# Editing a minibinder against an Aureispira DinB family protein

A proline in one of the target's loops is the landmark of this site. It ends a stretch of glycines, serine, glutamate, alanine and phenylalanine that offers both exposed backbone and nonpolar surface. The target is a DinB family protein from an unclassified Aureispira, possibly just one domain of it, and the binder is a 64-residue minibinder. Every structure here, and every gain or loss in binding, is a computed estimate with no measurement behind it.

Target sequence: MNFPKREEYNNFFATYINHLPAANPLELLEKTQEYSLAILQNIPQELWNYRYEEGKWTVKELVMHLIDCEQILAYRALRFARGDFESALSFDEDAYAQATNLEAVSPSYLIKSTELLRQFTLHRFSGFTTAEQLQGGSEAFPTSVRAVAAIIAGHQLHHIYVLQERYLKQTVQKFEL

Starting binder: MRLLILTLQYQSLQREQVALVNKIKRSGREASPAQVEELERIWREAFAVYLEYLEVKARGDAHR

Backbone model:
């Protein structure tokens, strides 16, 4: 799978894709998972309910946001690959985070969910043909199927960088292939 | 009016893309290099429409 060309994604998603080297998006999905899981597994237990500022997410909410977004983005990629652009669902990220009682959700559940979801994402994206990879976008909102693969990887990097800097108070260990 | 015209232009390019993808799928073969180039051309033209859409929208918002 070739890295998406600039014309295949809108300016909003460019901020996520810009975290990535121009490499095979399937390799990026695999390697960003490895990088992110290593960081998530080392988060002190007591920090999983921490907010660095009033009105910001807890660590649990941030990780659930990543899980929810990957599922929704992968669903959009499937619809785009099938030529279905008019029934793509939008969602309210804050409402999704607030709709779930995350106190009952363990850090180990969130880490396992992240791992299992990415394995399925990788499998599904590996099955799209070149023509399907180059299909996509909605009305005045360019996004190809292969751009979605890069967006999923880059969006995860974005939030894992925020996690390290704002929640863990650490120098960000940047992702590298 | 300009935003509506740009929206219709984008939709027309997307229909062209879907038609080409469906043609490739019906053939049972992988996209040829020429078909890939044509899909990439459609993306370039759609992106140009998108950039103009953003510019026109930003001008409209600045006048409110």
């Amino acid at each position: 799978m070739n890295f998406p060309k600039r014309e295949e994604y809108n300016n909003f998603f460019a901020t996520y894709i810009n975290h990535l080297p121009a490499a095979n998006p399937l390799e990026l999905l695999e390697k960003t998972q490895e990088y992110s899981l290593a960081i998530l597994q080392n988060i002190p237990q007591e920090l999983w309910n921490y907010r660095y500022e009033e009105g910001k997410w807890t660590v649990k909410e941030l990780v659930m946001h990543l899980i929810d977004c990957e599922q929704i983005l992968a669903y959009r990629a499937l619809r785009f690959a099938r030529g279905d652009f008019e029934s793509a669902l939008s969602f309210d990220e804050d409402a999704y985070a607030q709709a779930t009682n995350l106190e009952a959700v363990s850090p180990s559940y969130l880490i396992k969910s992240t791992e299992l979801l990415r394995q399925f994402t990788l499998h599904r994206f590996s099955g799209f043909t070149t023509a399907e990879q180059l299909q996509g976008g909605s009305e005045a909102f360019p996004t190809s199927v292969r751009a979605v693969a890069a967006i999923i990887a880059g969006h995860q990097l974005h939030h894992i960088y925020v996690l390290q800097e704002r929640y863990l108070k650490q120098t960000v260990q940047k992702f590298e292939l | 009016m300009r935003l509506l015209i740009l929206t219709l232009q984008y939709q027309s390019l997307q229909r062209e893309q879907v038609a080409l993808v469906n043609k490739i799928k019906r053939s049972g073969r992988e996209a040829s290099p020429a078909q890939v180039e044509e899909l990439e051309r459609i993306w370039r033209e759609a992106f140009a429409v998108y950039l103009e859409y953003l510019e026109v929208k930003a001008r409209g918002d600045a006048h409110r």

The binder presents two helices. On the first, Y10 rests against the target's E139, A140 and the proline, P142, while Q14 and V18 meet target F85, and K25 forms a salt bridge with target E132. On the second, W43 lies across target L134, G136 and P142, F47 meets target R6 and E7, and Y50 reaches target N10 and N11. Each variant is made from, and compared with, the working design, meaning the strongest candidate up to that point.

## Variant 1: Y10Q, E30L and F47K

With Y to Q at position 10, E to L at position 30 and F to K at position 47, predicted binding suffers badly. No reliable complex emerges, so there are no new contacts to inspect.

The binder loses one ring against target E139, A140 and P142 and another against R6 and E7. Flexible polar side chains are plausibly poor substitutes for those flat surfaces. Binder E30, in a loop, only grazes the target, but the three effects cannot be separated. The starting binder remains the working design.

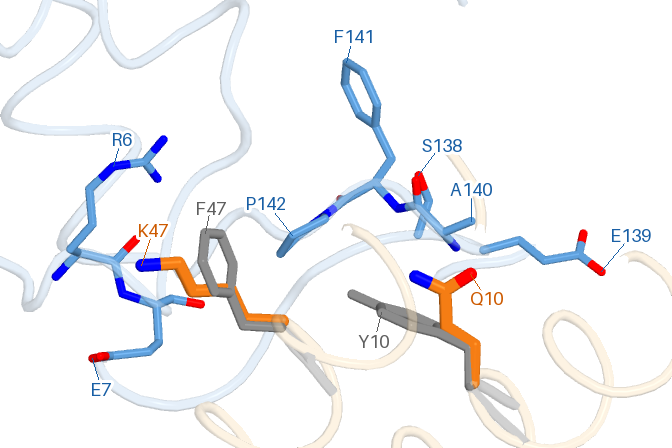
F47K and Y10Q, laid onto the earlier pose, with old side chains gray, new ones orange and target residues, including R6, E7 and P142, blue. Throughout, dashed lines are the polar contacts of just the one model drawn; the discussion ignores those that don't recur across predictions.

## Variant 2: W43N

Owing to the edit of W to N at position 43, the modelled complex strengthens. The tryptophan, on the second helix, touches target E8, L134, G136 and P142 through S144, and hydrogen bonds to the L134 backbone. Asparagine keeps only the hydrogen bond.

Nearby, binder L39 gains contact with target A131 and binder E40 with L134, although binder Q14 loses its bond to G136. My inference is that the large ring crowds this spot, and a small polar side chain lets the helix settle closer. N43 is carried forward.

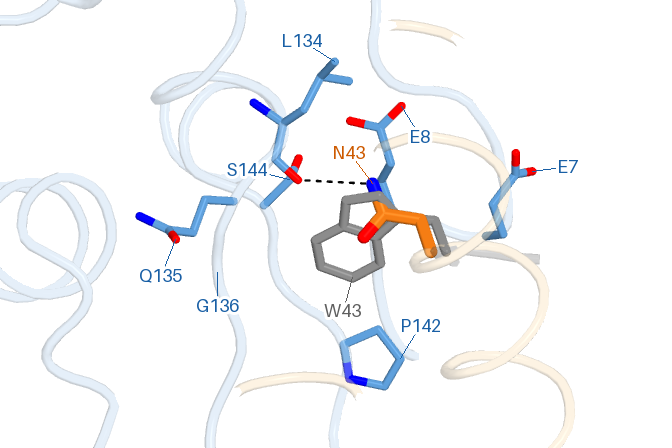
W43N with target residues including L134, G136, P142 and S144.

## Variant 3: V18I

For V to I at position 18, predicted binding goes down. Both side chains, on the first helix, touch target G83 and F85, so the extra carbon finds no new partner. The contacts do not explain the loss, though a bulkier branched residue may fit less comfortably. V18 stays for this round.

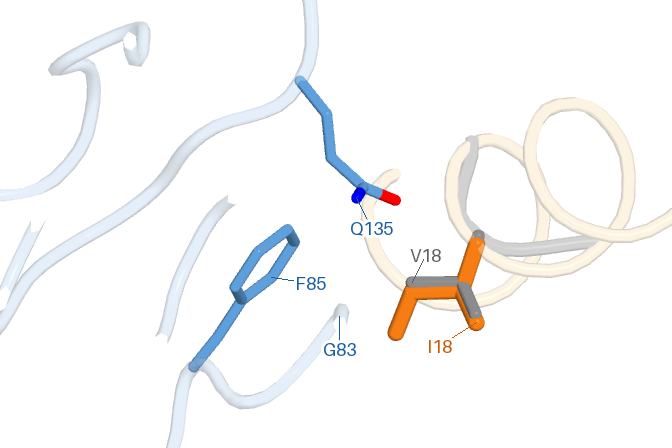
V18I beside target G83, F85 and Q135.

## Variant 4: Y10F, F47Y and Y53W

With Y to F at position 10, F to Y at position 47 and Y to W at position 53, computed binding improves. In the working design, binder Y10 touches target A140 and P142; phenylalanine also reaches E139 and F141. Binder Y47 keeps its predecessor's partners, R6 and E7, and W53 likewise stays against A140 and F141.

A ring without a hydroxyl may suit the largely nonpolar patch around P142, but no edit can take the credit alone. All three enter the working design.

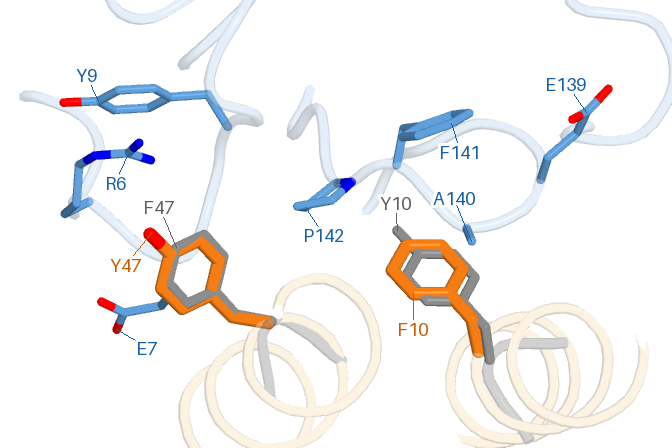
Y10F and F47Y with target R6, E7 and the stretch from E139 to P142.

## Variant 5: V18N

Changing V to N at position 18 strengthens the predicted complex. Asparagine gives up valine's contact with target G83, keeps F85 and adds a hydrogen bond to target Q135. Elsewhere, binder E40 gains a salt bridge with target R146.

Taken with the isoleucine result, this suggests that the position rewards a compact polar group more than extra hydrocarbon, even beside an aromatic ring. N18 is kept.

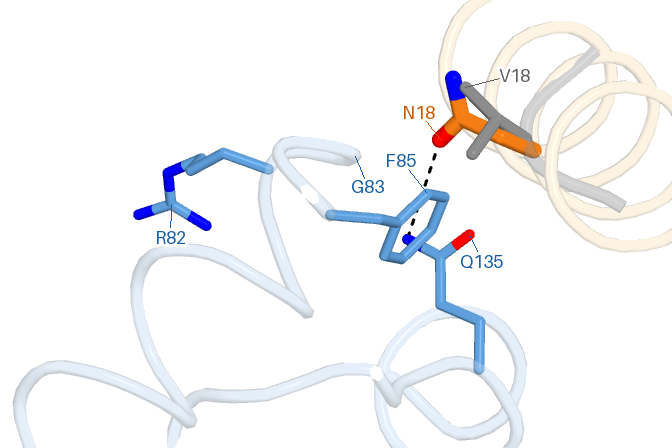
V18N among target R82, G83, F85 and Q135.

## Variant 6: N43W

Going back from N to W at position 43 sends predicted binding sharply down. The ring again spreads over the target, from E7 and E8 to G136 and P142 through S144, and still bonds to the L134 backbone. Binder F10 and Q17 gain contacts too, but binder E40 loses its contact with L134.

Asparagine has now outperformed tryptophan in two backgrounds. That fits the crowding explanation and shows that touching more of the target need not mean fitting it better. N43 stays.

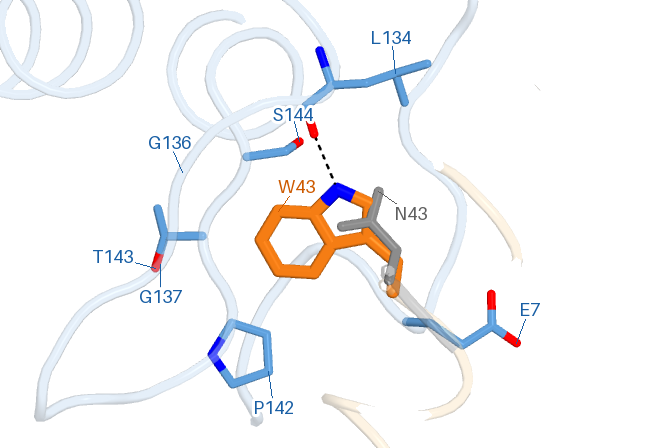
N43W with target residues including E7, L134, G136 and P142.

## Variant 7: F10Y, E40R and R44S

With F to Y at position 10, E to R at position 40 and R to S at position 44, predicted binding suffers heavily. The binder can no longer be placed with confidence.

Binder E40 forms salt bridges with target K5 and R146, so arginine would put positive charge between two positive neighbors. Serine may be too short to replace R44 against target E7, while tyrosine returns a hydroxyl to the P142 patch. Charge reversal is my main suspect, since earlier designs accommodate Y10, but it is not tested alone. None of these edits is kept.

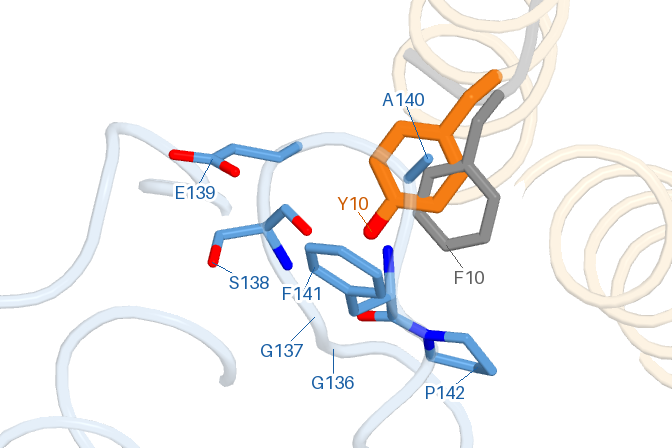
F10Y laid onto the earlier pose, beside target G136 through P142.

## Variant 8: Q17F, I24F and E30I

Following Q to F at position 17, I to F at position 24 and E to I at position 30, the modelled complex weakens greatly. Its arrangement is too uncertain to read.

In the working design, binder Q17 lies against target Q135, I24 against A131, and E30 just brushes T130. Two new rings on the first helix may be too bulky for this surface, though the loop edit could also contribute. The working design is unchanged.

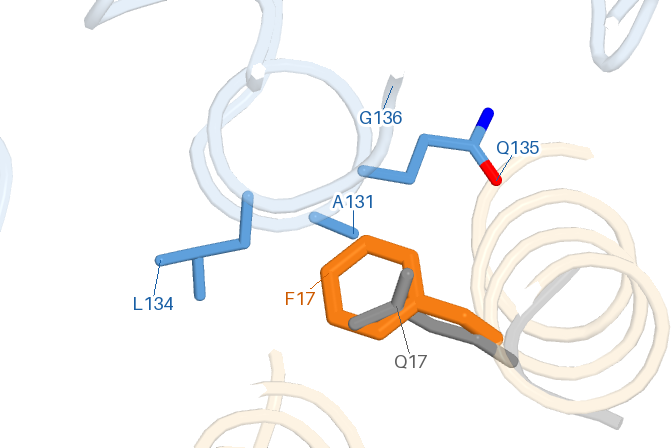
Q17F laid onto the earlier pose, near target A131, L134, Q135 and G136.

## Variant 9: Q17A, E30P and Y47E

For Q to A at position 17, E to P at position 30 and Y to E at position 47, computed binding drops steeply. No dependable binding mode appears.

Alanine removes most of the side chain that meets target Q135, and proline restricts the binder's loop. Glutamate replaces the ring against target R6 and E7, bringing a negative charge close to E7. Any of these could be responsible, and all are discarded.

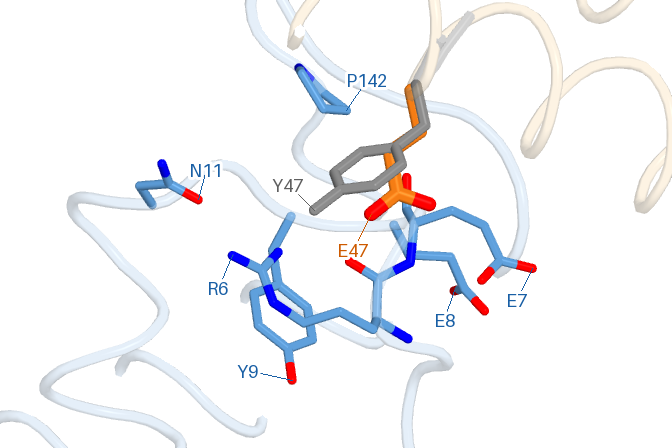
Y47E laid onto the earlier pose, near target R6, E7, N11 and P142.

## Variant 10: Y47F

As for Y to F at position 47, predicted binding suffers greatly. Tyrosine touches target R6 and E7, whereas phenylalanine holds only E7. The binder shifts, and its F10 and W53 both lose contact with target A140.

This single edit isolates the hydroxyl, which may suit the polar surroundings and help set the helix's position, although no specific hydrogen bond is identified. F47 does reach R6 in the starting binder, so the effect may depend on the other edits. Y47 stays.

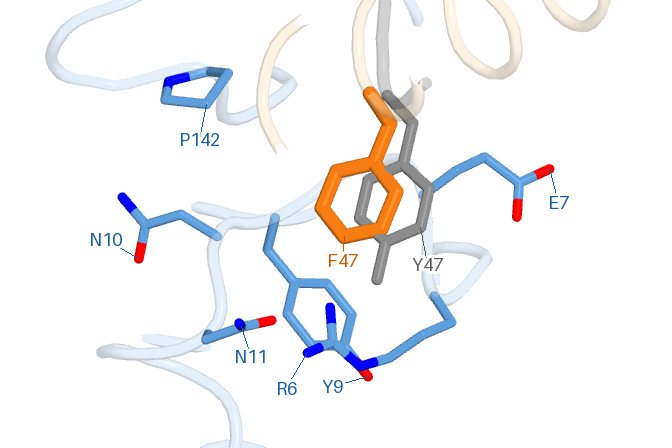
Y47F with target residues including R6, E7, N11 and P142.

## Variant 11: Q17N, I24V and Y47N

Owing to Q to N at position 17, I to V at position 24 and Y to N at position 47, the predicted complex becomes much weaker. The model finds no convincing placement.

All three side chains shrink, which could loosen their hold on target Q135, A131 and the R6–E7 pair, respectively. Given the previous variant, losing tyrosine is a reasonable suspect, but the blame cannot be assigned. These edits are dropped.

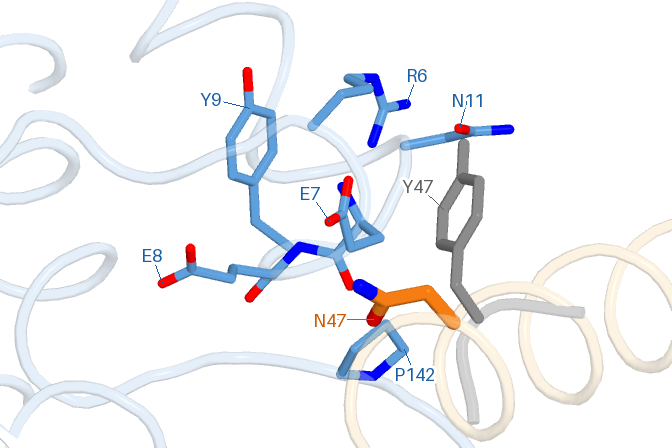
Y47N laid onto the earlier pose, near target R6, E7, N11 and P142.

## Variant 12: Q14H

With Q to H at position 14, modelled binding goes down. Glutamine, on the first helix, touches target F85 and hydrogen bonds to the G137 backbone. Histidine keeps F85 but rests against G136 and bonds to that backbone instead. Binder R15 also gains a salt bridge with target E86.

The contacts alone do not account for the decline. Perhaps flexible glutamine meets this glycine-rich loop at a better angle than a rigid ring can. Q14 is retained.

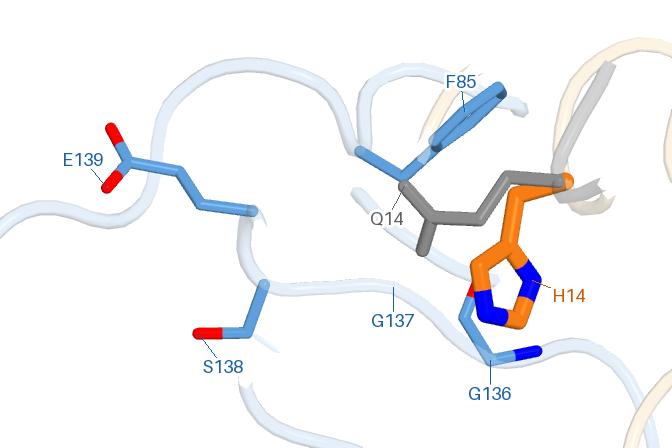
Q14H beside target F85 and G136 through E139.

## Variant 13: Y47L

On changing Y to L at position 47, predicted binding suffers severely. This edit alone leaves the binder without a trustworthy position on the target.

Leucine is nonpolar but lacks tyrosine's flat face, reach and hydroxyl. Together with the phenylalanine result, this suggests that hydrophobic bulk is not enough beside target R6 and E7. The working design keeps Y47.

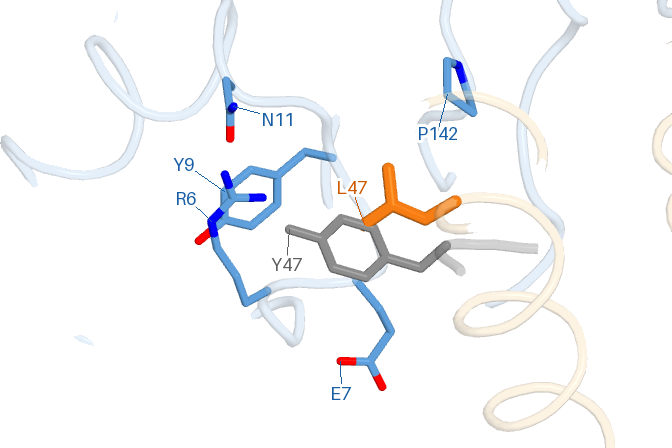
Y47L with target R6, E7, Y9, N11 and P142.

## Variant 14: Y50T

The edit of Y to T at position 50 weakens the computed complex substantially. Tyrosine, on the second helix, spans target N10, N11, F141 and P142 and hydrogen bonds to the N11 backbone. Threonine keeps only F141 and P142, its hydroxyl apparently too close to the helix to reach N11.

Binder F10 also loses target E139 and A140, Q14 loses its bond to G137, and R44 approaches the like-charged target K5. New hydrogen bonds from binder Q17 and E30 do not make up for this. Y50 stays.

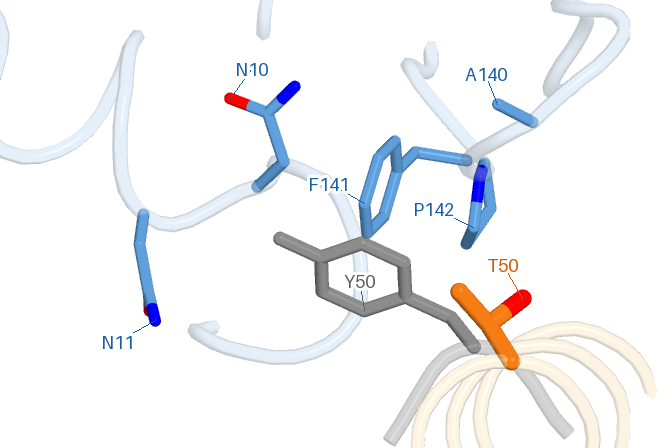
Y50T with target N10, N11, A140, F141 and P142.

## Variant 15: E30P, V36P and E40G

For E to P at position 30, V to P at position 36 and E to G at position 40, predicted binding falls a long way. No credible complex is obtained.

Binder E30 and V36 only skim the target near T130, but proline at 36 and glycine at 40 could both destabilize the second helix. Glycine also removes the salt bridges to target K5 and R146. Damage to the fold and to the interface cannot be told apart, and the working design stands.

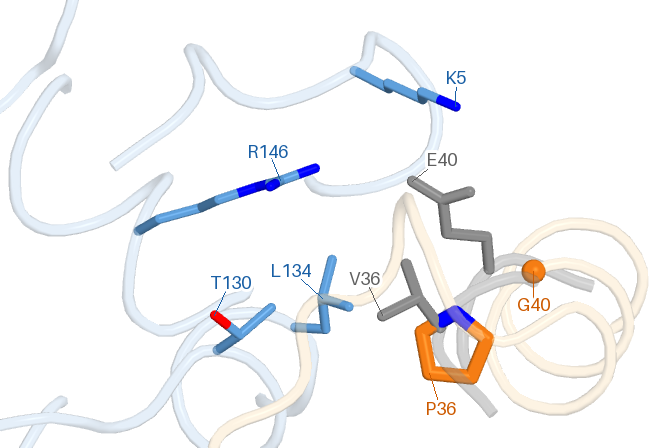
E40G and V36P laid onto the earlier pose, near target K5, T130, L134 and R146.

## The resulting design

The overall best is variant 5, carrying Y10F, V18N, W43N, F47Y and Y53W. It is predicted to bind far better than the starting binder, and its interface is modelled with confidence.

Final binder: MRLLILTLQFQSLQREQNALVNKIKRSGREASPAQVEELERINREAYAVYLEWLEVKARGDAHR

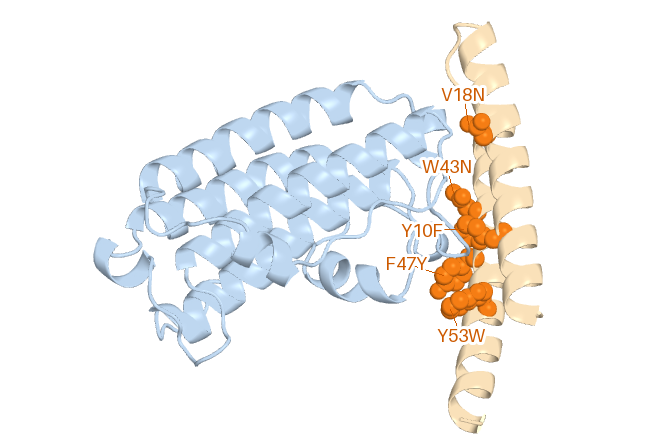
The whole final complex, with the target pale blue, the binder pale orange and side chains that differ from the start as orange spheres.

## What this target wants from a binder

The predictions favor tyrosine at binder positions 47 and 50, one against target R6 and E7 and the other linking N11 to the P142 loop. Single edits support both. F10 and W53 cover that loop around A140 and F141, though their benefit is seen only as part of a group.

Toward the middle of the site, the models prefer modest polar side chains that make hydrogen bonds: N43 to the target's L134 backbone, N18 to Q135 and Q14 to the G137 backbone. Binder V21, I24 and L39 supply nonpolar contact around target A131. Binder E40 pairs with target K5 and R146, and binder K25 with E132, although neither charge is tested alone.

The predictions argue against tryptophan at 43, isoleucine at 18, histidine at 14, and trimming the tyrosines at 47 or 50. On weaker evidence from combined edits, they also discourage reversing the charge at 40, adding rings at 17 and 24, and putting proline or glycine into the second helix.